# Fitting a minibinder to a bacterial ketoacyl reductase

An asparagine at the end of a β-strand is the landmark of this site on a bacterial ketoacyl reductase, offering hydrogen bonds from both its backbone and its side chain. Beside the strand lies a helix with a largely hydrophobic face.

The target sequence: MSHAAKALIVITGASSGIGLATAKLLSSRGHALLLLARRVEPMNALNLPNTLCRAVDVTDIDAFSAAVKEAQQQFGPIDALVNNAA

The starting 70-residue minibinder: SLSSEEIARVIAYPIEKYSDRIVVIDIEPGDPLLVRIFRKSPDFDKDKDPPLLVFVLNESNQISILRRIA

Here is the predicted structure of the unmutated complex.
Amino acid sequence: MSHAAKALIVITGASSGIGLATAKLLSSRGHALLLLARRVEPMNALNLPNTLCRAVDVTDIDAFSAAVKEAQQQFGPIDALVNNAA
Amino acid sequence: SLSSEEIARVIAYPIEKYSDRIVVIDIEPGDPLLVRIFRKSPDFDKDKDPPLLVFVLNESNQISILRRIA
């Protein structure tokens, strides 16, 4: 059964642990993602479709906002934020 | 203890359940691990606004759902 209207999910702390596992699961279910962490390489190594990875410290409001704006331009409006930064 | 994949399924559930609205999922590490789900509002404050759902994930790999207190 398909889920129409799935749109952008933002995941912070996405480079390891719970965040990384969540990114993989949500991508396998067809969601578009913005993945944020200080290190971008573990996220890029996943090579996920419809996914934007950015090295962003979430306390940097300007960098965070810019990444979200970029992802929304590519994938549509944000549907969920998973706040998992350690 | 729960694996990251099991916790990811807990996180994915409310995103898909509440697909007609923007949700914020706040993961509070600890023992137990708390996963709180909120509806995003303009004046959202996780310390003041009641969550829609709370998942409590304990050491025995059990998931307990606390009902929303409103």

All structures and binding effects here are computed predictions, and none is a laboratory measurement.

At the start, the binder's first strand pairs with the target backbone from Asp79 to that asparagine, Asn83. Its first helix rests against target Ile18, Ala21, Thr22 and Leu25. Each mutant is made from the best design so far, the incumbent, and compared with it.

## 1. What do Val23→Asn and Ile25→Leu do?

Result: Predicted affinity falls, and the starting design stays.

Both residues sit in the binder's pairing strand, bonding to the backbone of target Asp79, Leu81 and Asn83 while touching Ala80 and Val82. The mutant cannot be placed reliably. Valine and isoleucine, branched next to the backbone, favor strands, so replacing them may loosen this one.

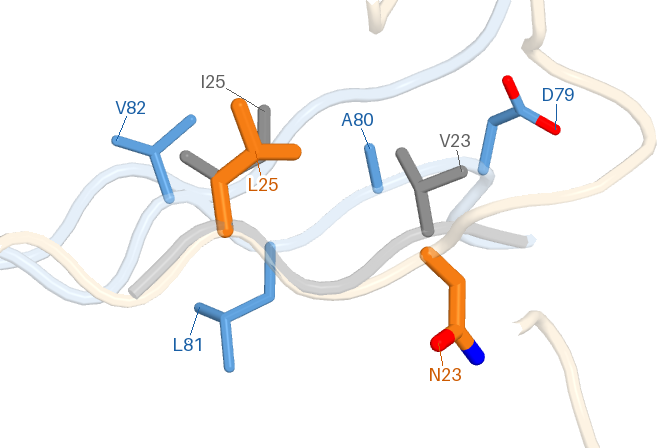
Val23→Asn and Ile25→Leu, with old side chains in gray, new ones in orange, and target Asp79 to Val82 in blue. These views use one predicted model apiece and draw its polar contacts as dashes; the text goes by what most predictions agree on, which may be fewer bonds.

## 2. How do Ala8→Tyr and Ala12→Trp fare?

Result: The mutant is far less likely to bind, by the model, and is dropped.

On the binder's first helix, Ala8 nestles against target Ala21, Thr22 and Leu25, while Ala12 grazes Leu25, Leu26 and Arg29. With the aromatic rings, no dependable complex emerges. They probably need more room than the helices leave.

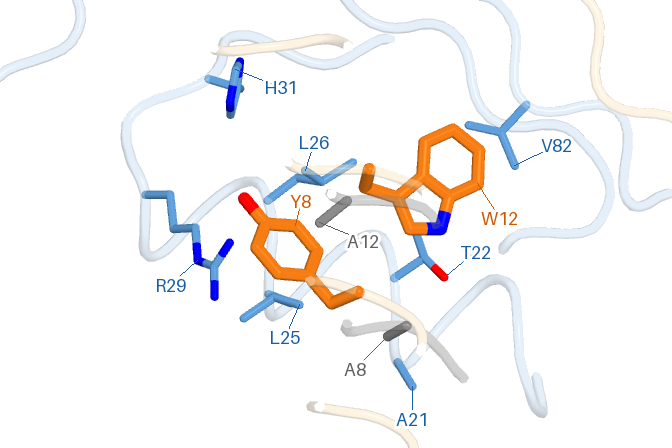
Ala8→Tyr and Ala12→Trp overlaid on the earlier pose, near target Ala21, Thr22, Leu25 and Arg29.

## 3. What happens with Ile27→Thr and Lys40→Arg?

Result: Predicted affinity rises sharply, making this the incumbent.

In the binder's strand, Ile27 leaned on target Ile18 and Asn84. Thr27 keeps the backbone pairing with target Asn83 and adds hydrogen bonds to that residue's backbone and to Asn84, as suits a hydroxyl among polar groups. In a binder loop, Lys40 had no lasting partner, whereas Arg40 forms a salt bridge with target Asp79 and bonds to the backbone of Ile78. Either swap, or both, could account for the gain.

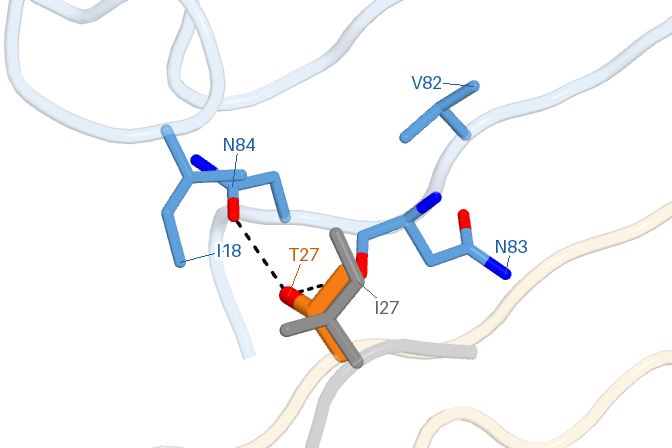
Ile27→Thr beside target Ile18, Asn83 and Asn84.

## 4. What about Lys46→Glu and Ile63→Thr?

Result: Predicted binding is stronger, and both swaps carry forward.

The binder's loop residue Lys46 lay against target Leu81. Glu46 instead hydrogen-bonds to target Asn83, whose amide is a natural partner for a carboxylate. Position 63, in the binder's second helix, holds no steady contact before or after. That points to Glu46, though the swaps are not tested apart.

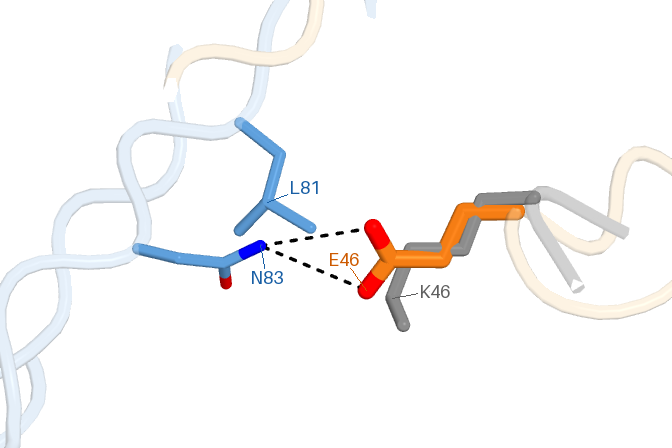
Lys46→Glu with target Leu81 and Asn83.

## 5. Where do Ser4→Ala and Ser60→Ala lead?

Result: Predicted affinity is essentially unchanged, so the incumbent stays.

Binder position 4, in the first helix, touches target Ile18 as either serine or alanine, suggesting that its hydroxyl is dispensable. Position 60, in the second helix, engages the target in neither form.

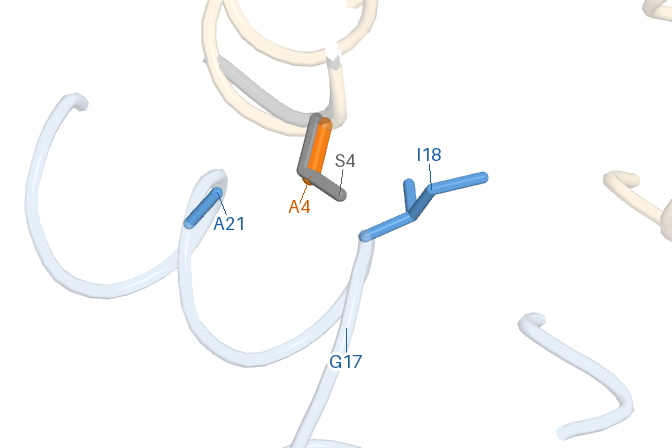
Ser4→Ala near target Gly17, Ile18 and Ala21.

## 6. What follows from Glu16→Ser and Arg40→Phe?

Result: This mutant scores far below the incumbent.

Glu16, on the binder's first helix, formed a salt bridge with target Arg29 and both touched and hydrogen-bonded to His31. Binder Arg40 paired with target Asp79. Neither uncharged replacement holds a contact, and new packing elsewhere, including binder Ile15 on target Leu26, apparently cannot compensate.

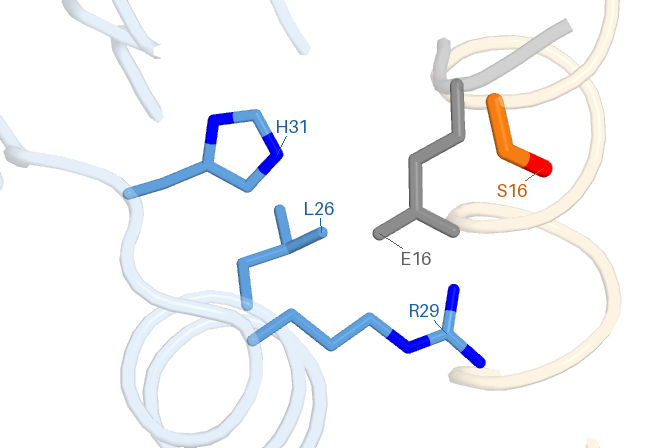
Glu16→Ser with target Leu26, Arg29 and His31.

## 7. How do Ala8→Phe and Glu16→Thr compare?

Result: Predicted binding is much weaker, and neither swap is kept.

The model finds no trustworthy arrangement. Phenylalanine plausibly crowds target Ala21, Thr22 and Leu25, where alanine fitted, while threonine lacks the charge to pair with target Arg29.

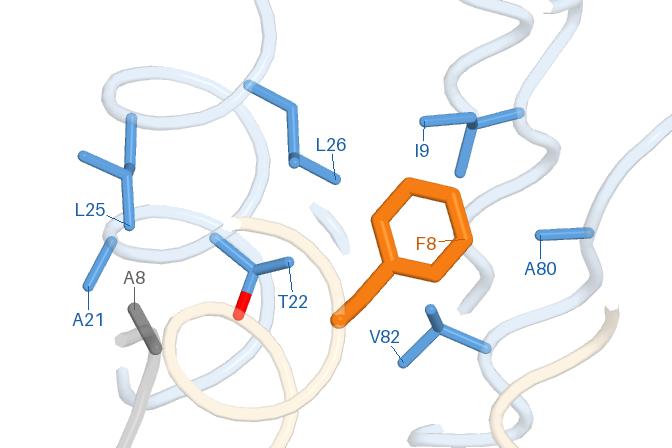
Ala8→Phe overlaid on the earlier pose, among target Ala21, Thr22 and Leu25.

## 8. What do Glu16→Phe and Ile22→Glu change?

Result: Predicted affinity falls steeply, leaving the incumbent in place.

The mutant's placement is uncertain, so any explanation is tentative. It gives up the charge facing target Arg29. It also puts an acid in the binder's strand, where Ile22 brushed target Ile78 and Asp79, and that aspartate may repel it.

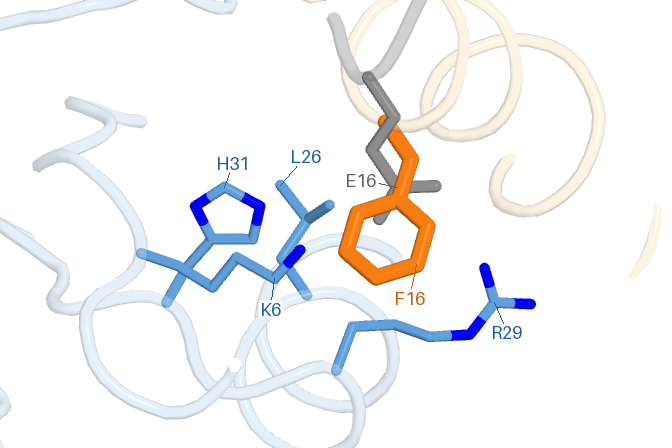
Glu16→Phe near target Lys6, Arg29 and His31.

## 9. What comes of Glu16→Asp and Arg40→His?

Result: The pair is predicted to weaken binding greatly and is set aside.

The shorter Asp16 keeps the salt bridge to target Arg29 but loses His31. Binder His40, shorter than arginine and mostly neutral, lets go of target Asp79. The bond from binder Glu46 to target Asn83 also disappears. Preserving the Arg29 bridge alone seems insufficient.

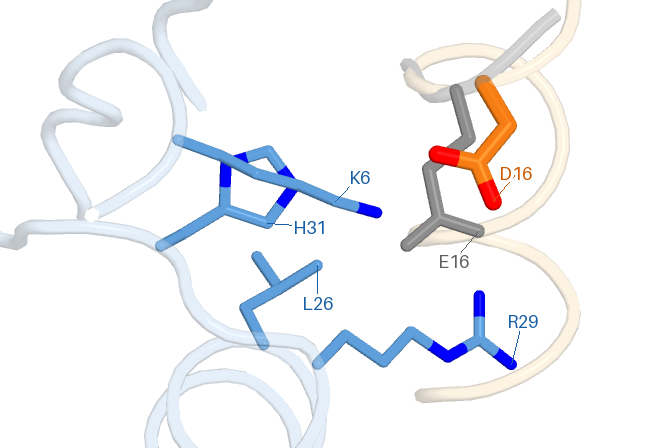
Glu16→Asp beside target Leu26, Arg29 and His31.

## 10. What happens with Thr27→Ile and Arg40→Lys?

Result: By the model, the mutant is much less likely to bind than the incumbent.

These swaps undo mutant 3. Binder Ile27 trades the hydrogen bond to target Asn84 for packing against Ile18 and Asn84. Binder Lys40, though still positive, does not hold target Asp79, perhaps because it lacks arginine's broad, forked tip. Binder Glu46 again loses target Asn83.

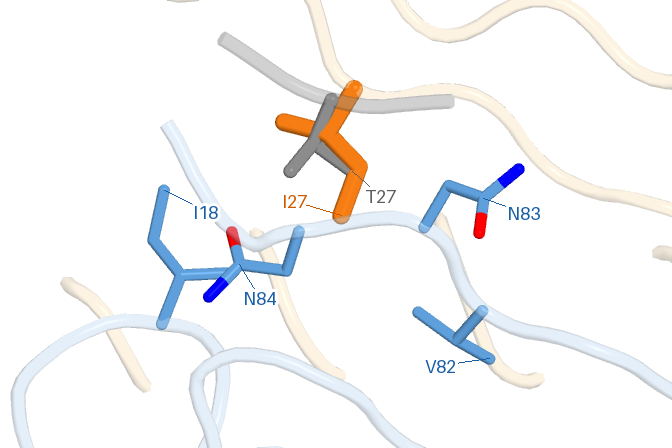
Thr27→Ile with target Ile18, Asn83 and Asn84.

## 11. How do Glu16→Phe and Asp26→Glu fare?

Result: The mutant scores far below the incumbent.

Binder Phe16 lies against target Leu26 and Arg29 but cannot supply glutamate's salt bridge or hydrogen bond. In the binder's strand, Asp26 hydrogen-bonded to target Asn83, which the longer Glu26 only skims. Binder Glu46 loses that partner too, so polar contacts suffer at both ends of the site.

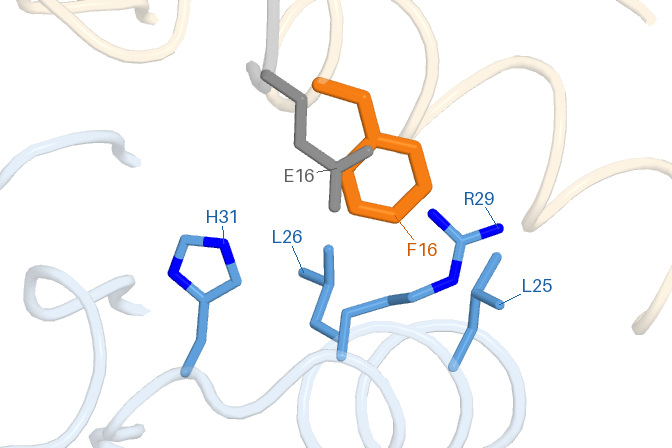
Glu16→Phe among target Leu25, Leu26, Arg29 and His31.

## 12. What about Ile15→Arg and Val23→Leu?

Result: Predicted binding is far weaker, and the incumbent holds.

Ile15, on the binder's first helix, sat against target Ile9 and Ala80. Arginine finds no stable contact, probably because this nonpolar patch suits a charge poorly. Binder Leu23 retains the strand pairing and touches target Ala80, but the whole binder shifts, changing its contacts along the target helix.

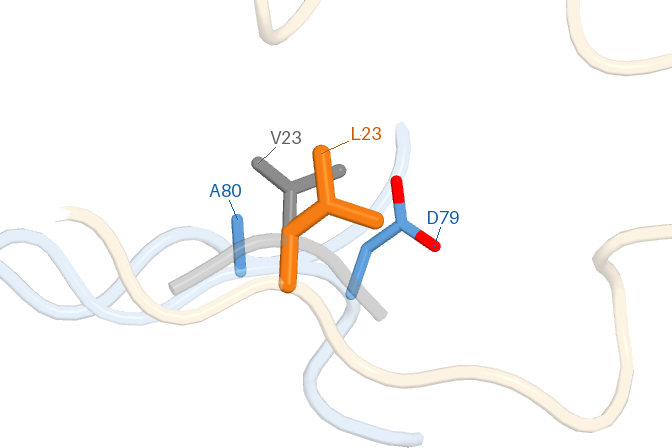
Val23→Leu next to target Asp79 and Ala80.

## 13. Where do Ile22→Gly and Glu46→Asn lead?

Result: Predicted affinity falls, so both swaps are discarded.

Binder Asn46 loses glutamate's hydrogen bond to target Asn83. Binder position 22 had only glancing contacts, and glycine still brushes target Asp79, though its flexibility may unsettle the strand.

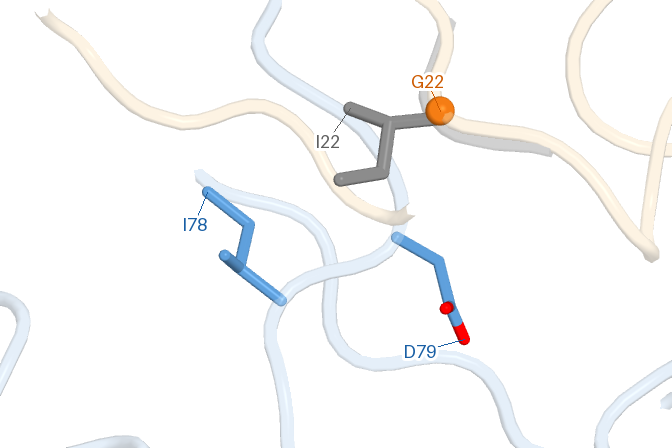
Ile22→Gly beside target Ile78 and Asp79.

## 14. What do Thr27→Ile and Glu46→Lys do?

Result: Together they are predicted to weaken binding substantially, and neither is kept.

Binder Ile27 preserves the backbone pairing but not the hydrogen bond to target Asn84, and binder Lys46 lets go of target Asn83. The bridge from binder Arg40 to target Asp79 also vanishes. Added hydrophobic contacts, including binder Ile25 on target Val82, do not appear to cover these losses.

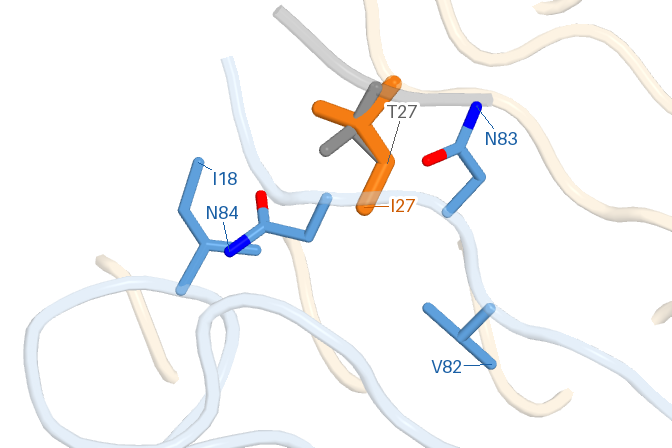
Thr27→Ile near target Val82, Asn83 and Asn84.

## 15. What follows from Ile22→Thr and Thr27→Ile?

Result: The mutant scores about level with the incumbent, which stays.

Binder Ile27 again gives up the hydrogen bond to target Asn84. However, the binder's new Thr22 bonds to the backbone of target Ile78 and rests on Asp79, both of which isoleucine only grazed. This may offset the loss, or Ile27 may cost little while Arg40 and Glu46 remain in the binder.

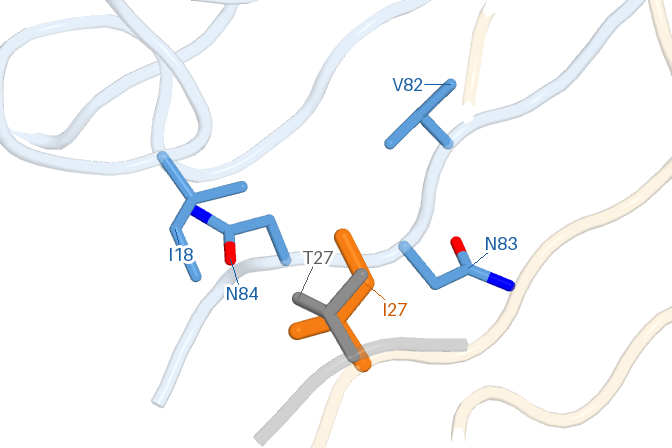
Thr27→Ile alongside target Ile18, Val82, Asn83 and Asn84.

## 16. How do Arg21→His and Val23→Met compare?

Result: Predicted binding is weaker than the incumbent's.

Binder loop position 21 skims target Asp79 with either side chain. Binder Met23 keeps the backbone bonds to target Asp79 and Leu81 and adds contact with Ala80. The contacts do not explain the decline.

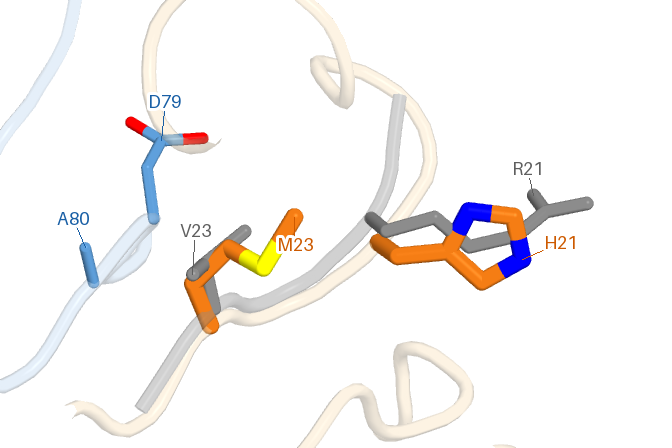
Arg21→His and Val23→Met with target Asp79 and Ala80.

## 17. What comes of Ile15→Val and Val23→Phe?

Result: Predicted affinity falls a long way, and the incumbent remains.

The binder's smaller Val15 loses target Ile9 and only just reaches Ala7 and Ala80, which may leave the hydrophobic patch underfilled. Binder Phe23 maintains the backbone pairing but gains no packing from its ring.

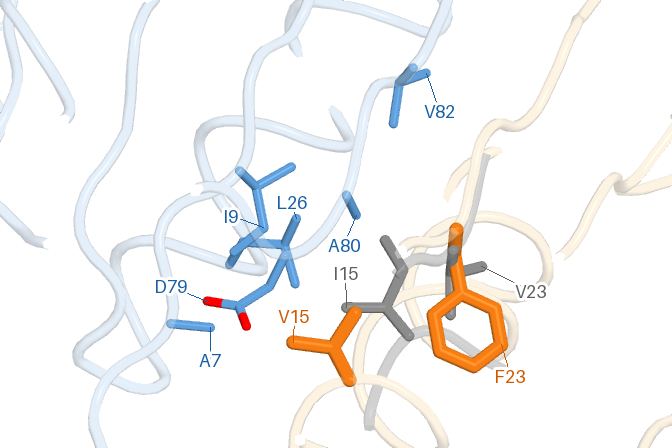
Ile15→Val and Val23→Phe among target Ala7, Ile9, Asp79 and Ala80.

## 18. What happens with Val23→Gln and Val24→Ile?

Result: The mutant is far less likely to bind, by the model, and is dropped.

In the binder's strand, Val23 paired with target Asp79 and Leu81, and Val24 leaned on Leu81. No reliable complex is predicted after the swaps. Polar glutamine may sit poorly beside target Ala80, though its effect cannot be separated from that of binder Ile24.

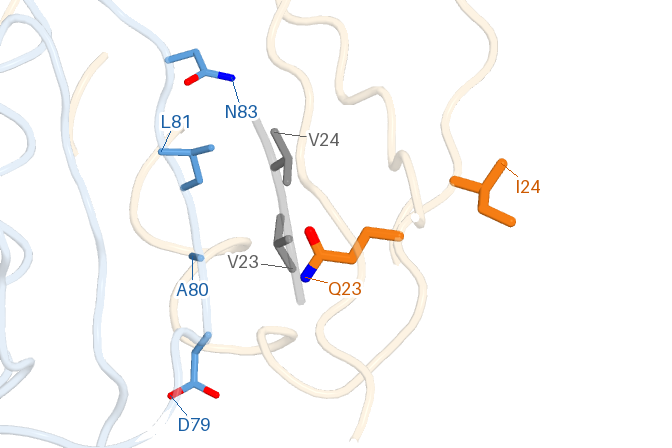
Val23→Gln and Val24→Ile overlaid on the earlier pose, near target Asp79, Ala80 and Leu81.

## The best design

Mutant 4 is the overall best, with far stronger predicted binding than the start and a confidently modelled interface. It carries Ile27→Thr, Lys40→Arg, Lys46→Glu and Ile63→Thr.

Its sequence: SLSSEEIARVIAYPIEKYSDRIVVIDTEPGDPLLVRIFRRSPDFDEDKDPPLLVFVLNESNQTSILRRIA

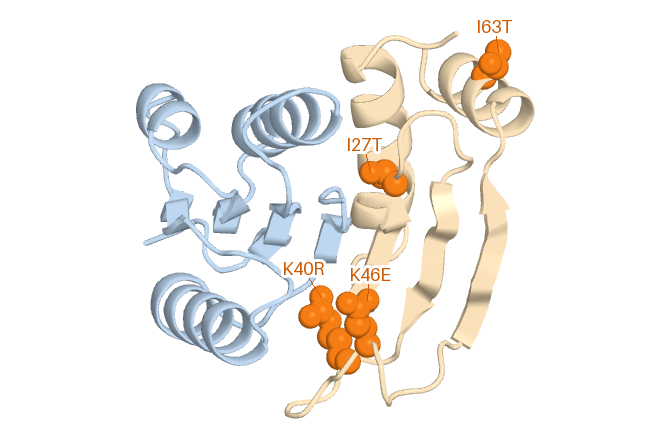
The final complex, with the target in pale blue, the binder in pale orange and side chains that differ from the start as orange spheres.

## What this target wants

The predictions favor a binder strand that pairs with target Asp79, Leu81 and Asn83 through Val23, Ile25 and Thr27, all branched next to the backbone. On the binder's helix, they favor a small Ala8 against the target helix and a hydrophobic Ile15 long enough to reach target Ile9 and Ala80.

Around this core, they favor closely matched polar partners: binder Glu16 for target Arg29 and His31, binder Arg40 for target Asp79, and binder Asp26 and Glu46 for target Asn83. Binder Thr27 adds a bond to target Asn84, although isoleucine there scores similarly when position 22 is threonine.

Because the swaps come in pairs, lessons about single positions remain inferences. Still, the predictions argue against aromatic bulk at binder position 8, a charged or shorter residue at 15, replacing Val23, and giving up the salt bridges at 16 and 40 for extra hydrophobic contact.